Reading the interface of a minibinder for an SMI1/KNR4 family protein

A loop phenylalanine, followed by two prolines and a glycine, marks the site on this target, an SMI1/KNR4 family protein from Streptomycetaceae. The binder is a helical miniprotein of 90 residues. Every structure and binding outcome here comes from computation, and nothing has been measured.

Target sequence: MTGGFEDRHGFPPGTNEVRPADDDDQVAARRLAQVAPASADLVTFYDSIGDVTWADVGNGYFLGPAVDVLQRLQEDGIVDAGTERKVHGLVIGSNGGGLAYVAGPNGAVYRTRTASLDEPELDKVADDLRQFLELLEHSLTRFIADGETGNL

Starting binder: PPRFRTRTREQFRRAKRILLERYPGLSDHGVAAFIVFVAVRATLQRAGGDPADLRRYAERQGVSTRNFYRFRRLVRSAGEAVRLYDLFYA

Modelled complex:
């Protein structure tokens, strides 16, 4: 990835890592469990994972740390969205096109159809966080192999 | 790190229209990330920060590597970024 990347793309590579949670991240994960409608899977995720940054896969995929989820909740509140079924979710990240990923209280992961979080329309992209991470890993593998990403 | 607020649908739509007219190289899909880039660059400039840190801060805020270099080419100066930021956040 890094050695030939700049020759192929004309710029140096960015960060492409899953950062493990440190003590401060784990404190934030426990706080999230106490003050937000976070699923048990989301809390478990942030107890283990600090953040996910895949800056070079397509336009990018980003899952921010628990402290950023808490800050957005404090400043902007719950994402109150739904077309068929109301979702009171937490913004956990985005792709590089500005579409946000929203974790629902039931564990499913959604993506906004536009960049707006003002009562956005959502598409469900995964049944749970484990599946979501598998889809992201698949998108990275596909991008490395043939330069295309999946539907995330 | 710079804080960025979700705008109402109306405020975002208005900003998007203005930016797409002003920056013909900007795609519809890139507007949200572009606004983030502008805010990071403007904030860094106002804080007197090192321009070399811009990429790291933009990445932290969800700007891909490809978009970073595209947007840096579109916004020709830190001063332009400050003026855009003030237009949308003042």
């Amino acid at each position: 990835m890094t050695g030939g990347f700049e020759d192929r793309h004309g710029f140096p590579p960015g960060t492409n890592e899953v950062r493990p949670a440190d003590d401060d991240d784990q404190v934030a994960a426990r706080r999230l469990a106490q003050v937000a409608p976070a699923s048990a899977d989301l809390v478990t995720f942030y107890d283990s994972i600090g953040d996910v940054t895949w800056a070079d896969v397509g336009n990018g995929y980003f899952l921010g740390p628990a402290v950023d989820v808490l800050q957005r909740l404090q400043e902007d509140g719950i994402v109150d969205a739904g077309t068929e079924r109301k979702v009171h979710g937490l913004v956990i990240g985005s792709n590089g096109g500005g579409l946000a990923y929203v974790a629902g209280p039931n564990g499913a992961v959604y993506r906004t159809r536009t960049a707006s979080l003002d009562e956005p329309e959502l598409d469900k992209v995964a049944d749970d966080l484990r599946q979501f991470l598998e889809l992201l890993e698949h998108s990275l593998t596909r991008f490395i192999a043939d330069g295309e990403t999946g539907n995330l | 790190p710079p804080r960025f607020r979700t705008r109402t649908r109306e405020q975002f739509r208005r900003a998007k229209r203005i930016l797409l007219e002003r920056y013909p190289g900007l795609s519809d899909h890139g507007v949200a990330a572009f606004i983030v880039f502008v805010a990071v660059r403007a904030t860094l400039q106002r804080a007197g920060g090192d321009p070399a840190d811009l990429r790291r801060y933009a990445e932290r805020q969800g700007v891909s590597t490809r978009n970073f270099y595209r947007f840096r080419r579109l916004v020709r100066s830190a001063g332009e970024a400050v003026r855009l930021y003030d237009l949308f956040y003042a």

Mutations are always in the binder. Each variant is made from the running best, initially the starting binder.

Q: Binder E59, in helix 3, hydrogen-bonds to target T15 and rests against T53 and A55, while binder loop residue S64 bonds to the backbone of target N59. Does the E59Y, S64E variant outperform the running best?

A: No, it is predicted to underperform badly, and no reliable binding pose emerges. Disrupted hydrogen bonding or added bulk could be responsible.

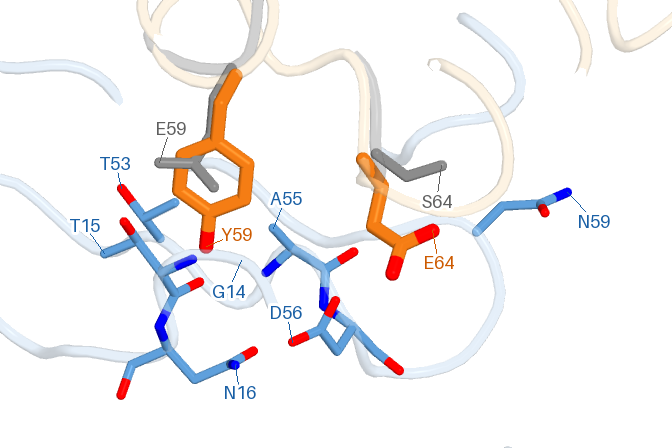
E59Y and S64E overlaid on the earlier pose near target T15, A55 and N59, with old side chains gray, new ones orange and target residues blue. Throughout, dashed lines are the polar contacts of just the one model drawn; the description keeps to bonds found in a majority of the models.

Q: Binder loop residue T8 grazes target D118, and binder A32, in helix 2, sits against target G98. Which direction does binding move with T8K and A32Q?

A: Sharply downward in the prediction, with no dependable placement. Both side chains grow longer, and either might crowd the target.

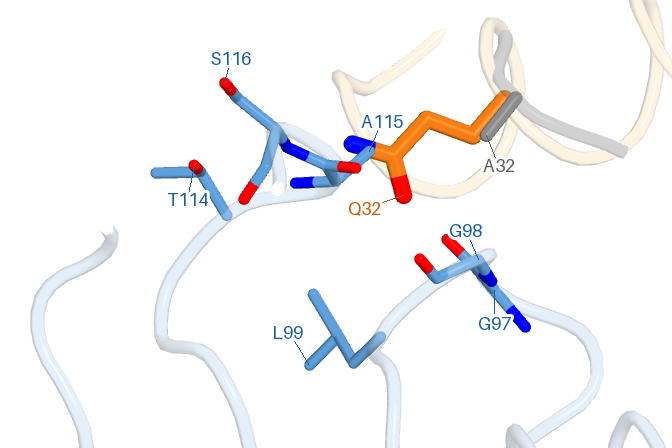
A32Q overlaid on the earlier pose near target G98, L99 and A115.

Q: In helix 4, binder N67 hydrogen-bonds to the backbone of target G96, and binder Y69 lies against target F11 and P12. Is there any binding benefit from N67F with Y69R?

A: None. The pair is a large predicted liability and leaves the pose uncertain. An aromatic ring suits a phenylalanine and proline surface, so losing the tyrosine is a plausible cause, though N67F may contribute.

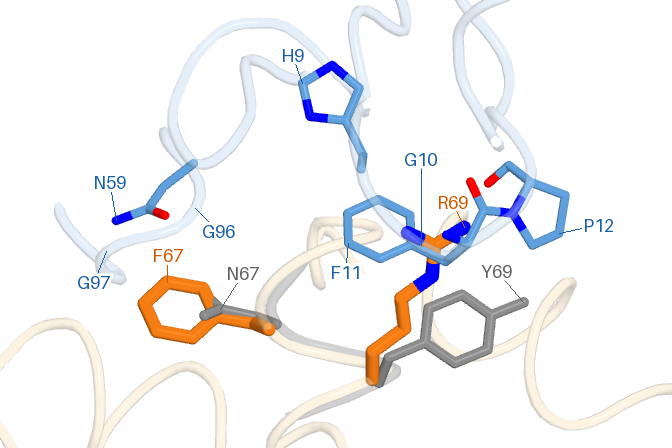
N67F and Y69R overlaid on the earlier pose near target F11, P12 and G96.

Q: Binder T65 and R66, in helix 4, both contact target F11, and the threonine also hydrogen-bonds with target G14, A55 and D56. Does T65K with R66V tend to improve or spoil binding?

A: It spoils predicted binding severely, and no clear complex emerges. Lysine probably cannot reproduce threonine's short-range hydrogen bonds, but the valine may share the blame.

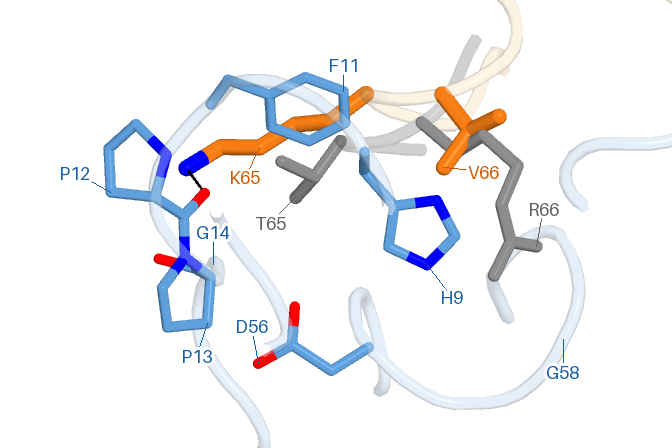
T65K and R66V near target F11, G14 and D56.

Q: Binder R55, in helix 3, hydrogen-bonds to the backbone of target P12 and P13, whereas binder R70, in helix 4, has no consistent target partner. Is R55N with R70L an upgrade?

A: No, it is a steep predicted downgrade, without a trustworthy pose. Asparagine may be too short to reach the proline carbonyls, although an indirect effect of R70L remains possible.

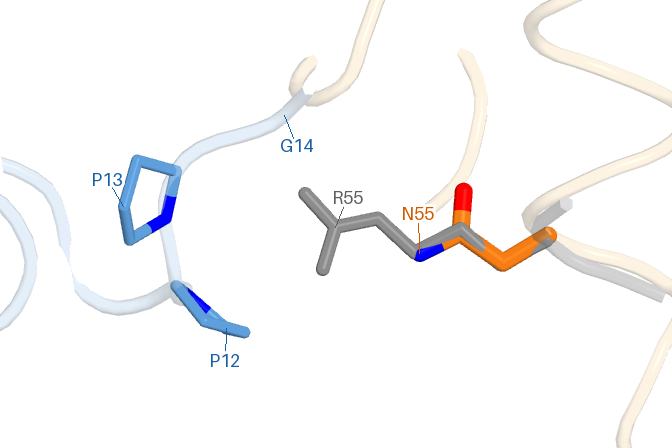
R55N overlaid on the earlier pose near target P12, P13 and G14.

Q: Binder loop residues T8 and V63 brush target D118 and F62, respectively. Does the T8Y, V63Y variant outperform the running best?

A: No, it is predicted to underperform by a wide margin, and its placement is unresolved. One or both loops may lack room for a ring.

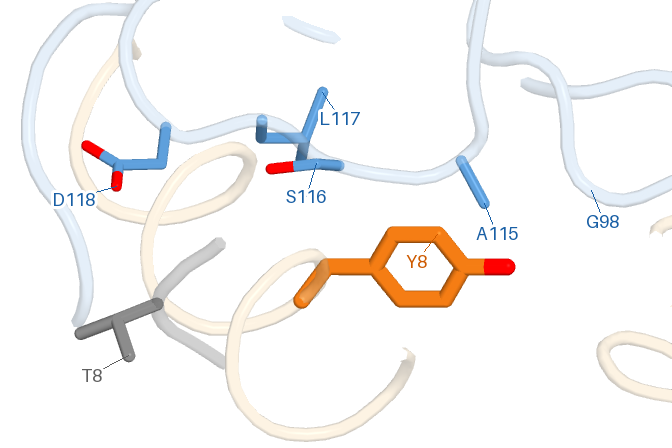
T8Y overlaid on the earlier pose near target S116, L117 and D118.

Q: In helix 2, binder H29 skims target G97, and binder A32 rests on target G98. Which direction does binding move with H29E and A32N?

A: Strongly upward in the prediction, making this the running best. Binder N32 lies against target L99, T114 and A115 and hydrogen-bonds to the A115 backbone. Binder A33 gains a backbone bond with target G97, while binder R55 loses its packing against target P12. A short amide seems to suit this spot, where the longer glutamine may not have fitted. Binder E29 has no lasting contact, but its contribution cannot be separated.

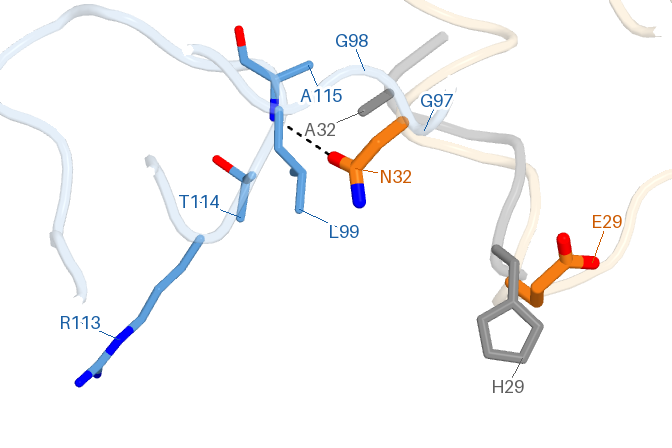
A32N and H29E near target L99, T114 and A115, with the old binder overlaid on the new pose.

Q: Binder loop residue G62 lightly meets target F62 and S94 through G96, and binder S64 bonds to target N59. Is there any benefit from G62W with S64T?

A: None, it is a predicted liability. The tryptophan spreads over target F62, G64, R72 and V91 through S94, and the threonine bonds with target A55 and G96. However, binder R60 loses its salt bridge to target D68, and binder T65 its bond to target G14. The added bulk may shift the binder enough to outweigh the new contacts.

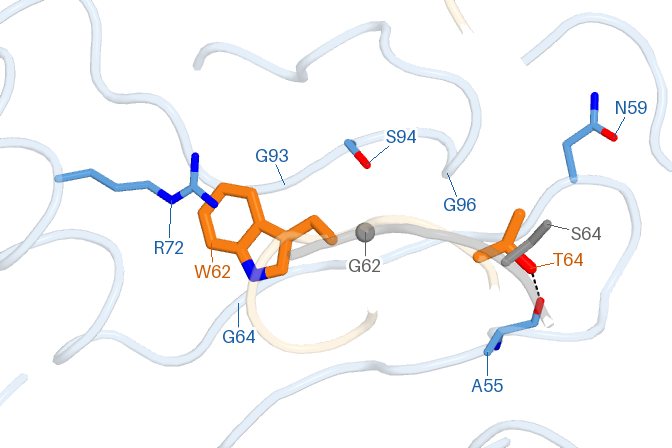
G62W and S64T near target A55, N59, R72 and S94.

Q: Binder P1, at the chain's start, grazes target D68 and Q71, and binder V63 grazes target F62. Does P1Y with V63M tend to improve or spoil binding?

A: It tends to spoil predicted binding. The tyrosine finds no regular partner, and the methionine still only brushes target F62. The contacts do not explain the decline.

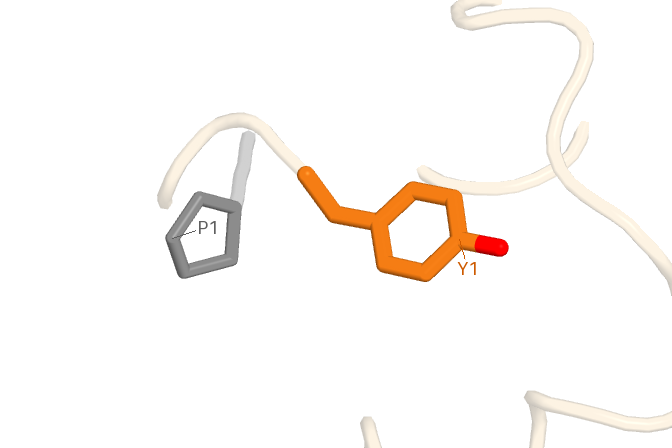
P1Y with the old binder overlaid on the new pose and no target residue close enough to draw.

Q: Binder loop residue R3 forms a salt bridge with target E75, and binder S64 bonds to target N59. Is R3I with S64W an upgrade?

A: No, it is a large predicted downgrade. Both interactions disappear, and the tryptophan makes only glancing contacts. Binder T65 gains contact with target G96 but loses F11 and G14. Binder G62 gains a backbone bond to target S94, while binder R60 loses its salt bridge. Crowding at position 64 and the lost charge are both plausible causes.

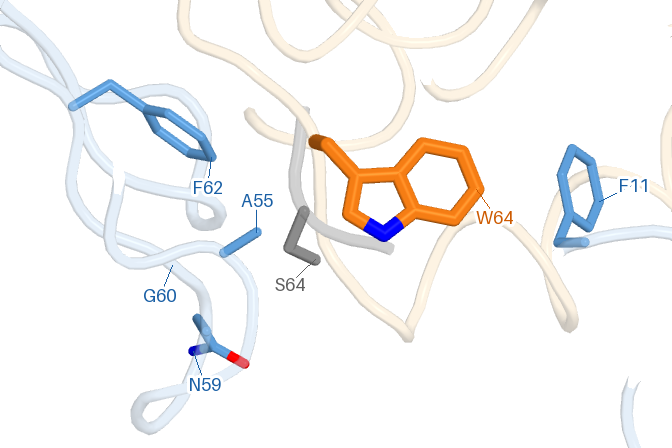
S64W near target F11, A55, N59 and F62.

Q: Binder loop residue F4 skims target R72, D76 and A115, while binder S64 still bonds to target N59. Does the F4L, S64G variant outperform the running best?

A: Yes, it is predicted to outperform, and both mutations are kept. The leucine has no persistent contact and the glycine only faint ones, but binder T65 gains a bond to the target A55 backbone, and binder R9 settles against target D118. Glycine may let the loop sit closer, consistent with the poor showing of larger residues here, though F4L could also help.

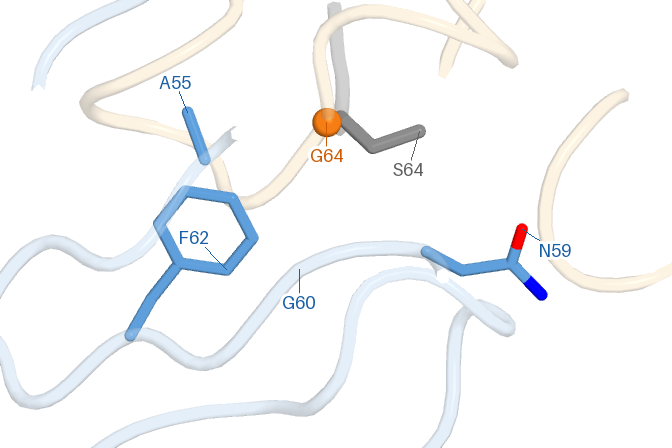
S64G near target A55, N59, G60 and F62.

Q: Binder R9, in helix 1, lies against target D118 and bonds to it through its own backbone. Binder G62 grazes target F62 and S94 through G96. Which direction does binding move with R9Y and G62M?

A: Far downward in the prediction, with no credible pose. Arginine probably suits the acidic target loop better than tyrosine, and position 62 may again be short of space.

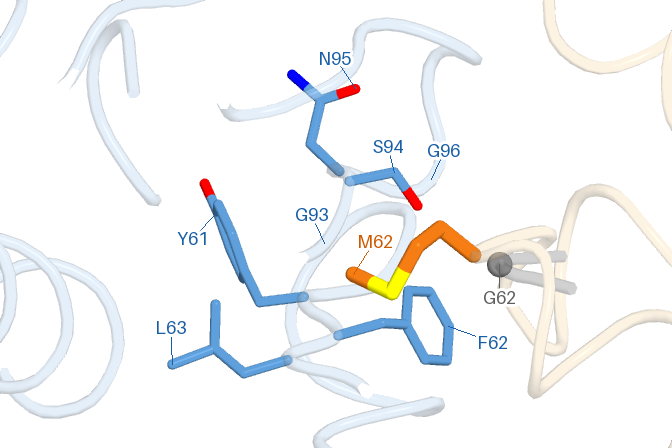
G62M overlaid on the earlier pose near target F62, S94 and G96.

Q: Binder R60, in helix 3, forms a salt bridge with target D68, and binder N67 bonds to target G96. Is there any benefit from R60T with N67L?

A: No predicted benefit and no harm, so neither is kept. The salt bridge goes, and the leucine rests on target N59 instead of bonding to G96. Both polar interactions seem dispensable, unless the new packing offsets their loss.

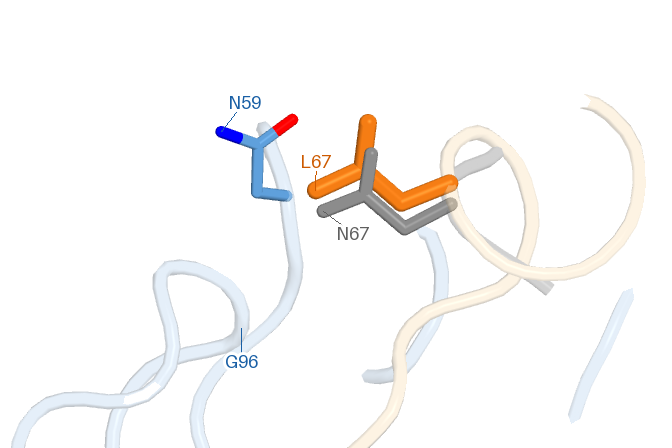
N67L near target N59 and G96.

Q: Binder loop residue R7 brushes target A115, S116 and D118, and binder F12, in helix 1, covers target T114 through S116. Does R7Q with F12Y tend to improve or spoil binding?

A: It seems to do neither in the prediction, and the running best stands. The tyrosine covers the same residues, and the glutamine's backbone bonds to target S116. Binder E29 gains contacts with target N59 and G97, and binder N32 with target G98, but binder A33 loses its backbone bond. Gains and losses may cancel.

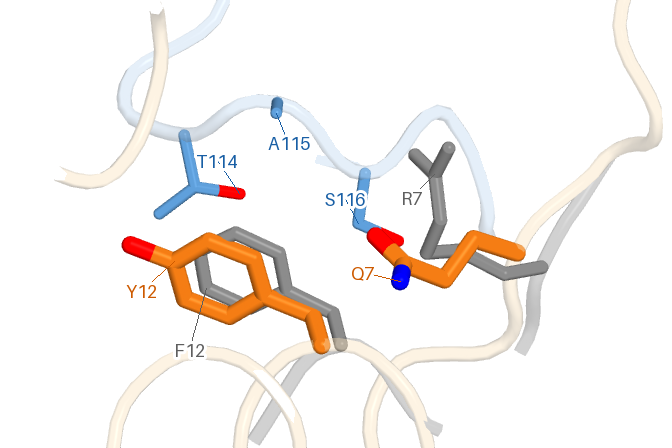
F12Y and R7Q near target T114, A115 and S116.

Q: Binder E59 hydrogen-bonds to both the backbone and side chain of target T15, and binder R66 now only skims target F11, G58 and F143. Is E59G with R66L an upgrade?

A: No, it is a predicted downgrade. The leucine nestles against target H9 and F11, but the glycine merely grazes target F62. Losing the T15 bonds may outweigh the new packing, and glycine can also loosen a helix.

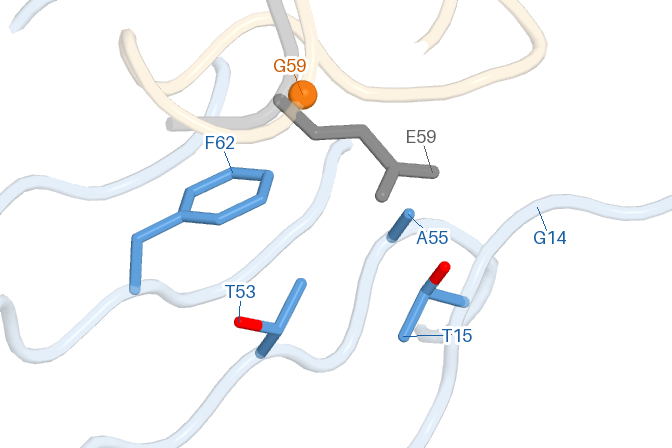
E59G near target T15, A55 and F62.

Q: Binder F12 covers target T114 through S116, and binder A33, in helix 2, touches target G97 and shares a backbone bond with it. Does the F12Y, A33S variant outperform the running best?

A: Yes, it is predicted to outperform, and both mutations are kept. Both residues retain their packing, though the backbone bond goes. Binder R7 now engages target S116, and binder E29 bonds to target N59. F12Y made no clear difference alongside R7Q, so the serine or the retained arginine may matter, but no variant isolates either.

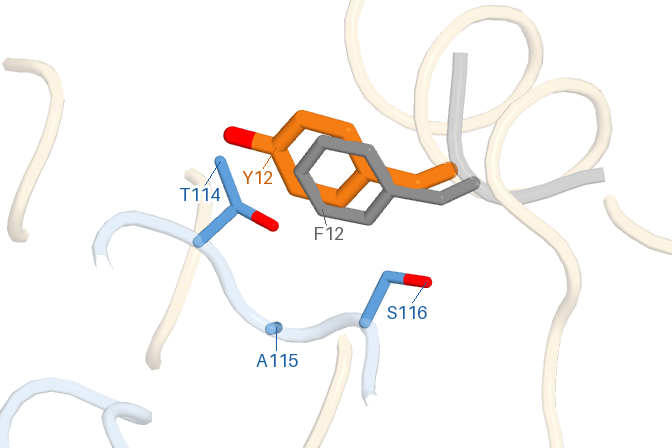
F12Y near target T114, A115 and S116.

This last variant is the overall best, with predicted binding far better than the start. It carries F4L, F12Y, H29E, A32N, A33S and S64G.

Final binder: PPRLRTRTREQYRRAKRILLERYPGLSDEGVNSFIVFVAVRATLQRAGGDPADLRRYAERQGVGTRNFYRFRRLVRSAGEAVRLYDLFYA

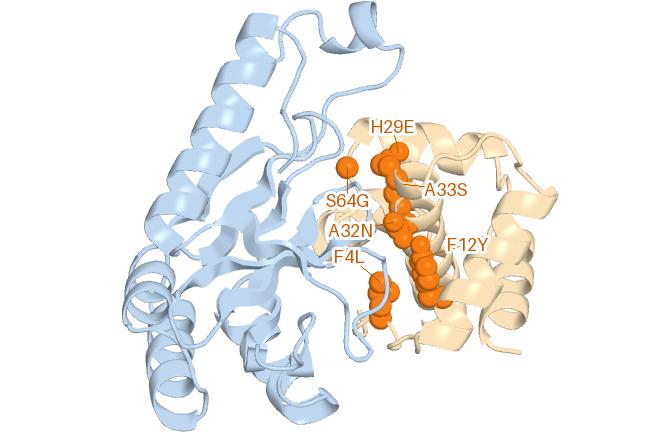
The final complex, with the target pale blue, the binder pale orange and side chains that differ from the start as orange spheres.

The predictions favor a binder that hydrogen-bonds to this target's exposed backbone. Around target F11 through T15, that means a long donor at binder R55, an acceptor at E59, a compact hydroxyl at T65 and an aromatic ring at Y69, with R66 alongside. Around target G97 through L99 and T114 through E119, they favor a short amide at binder N32, a small residue at 33, a ring at 12 and arginine at 9. Binder R3 supplies a positive charge for target E75 and D76.

The predictions disfavor bulk in the binder loop from 62 to 64, where glycine at both ends fares best, as well as large residues at binder position 8 and shortened side chains at 55 and 59. Binder positions 60 and 67 appear more tolerant. Because every variant changes two residues, each preference for a single position remains an inference.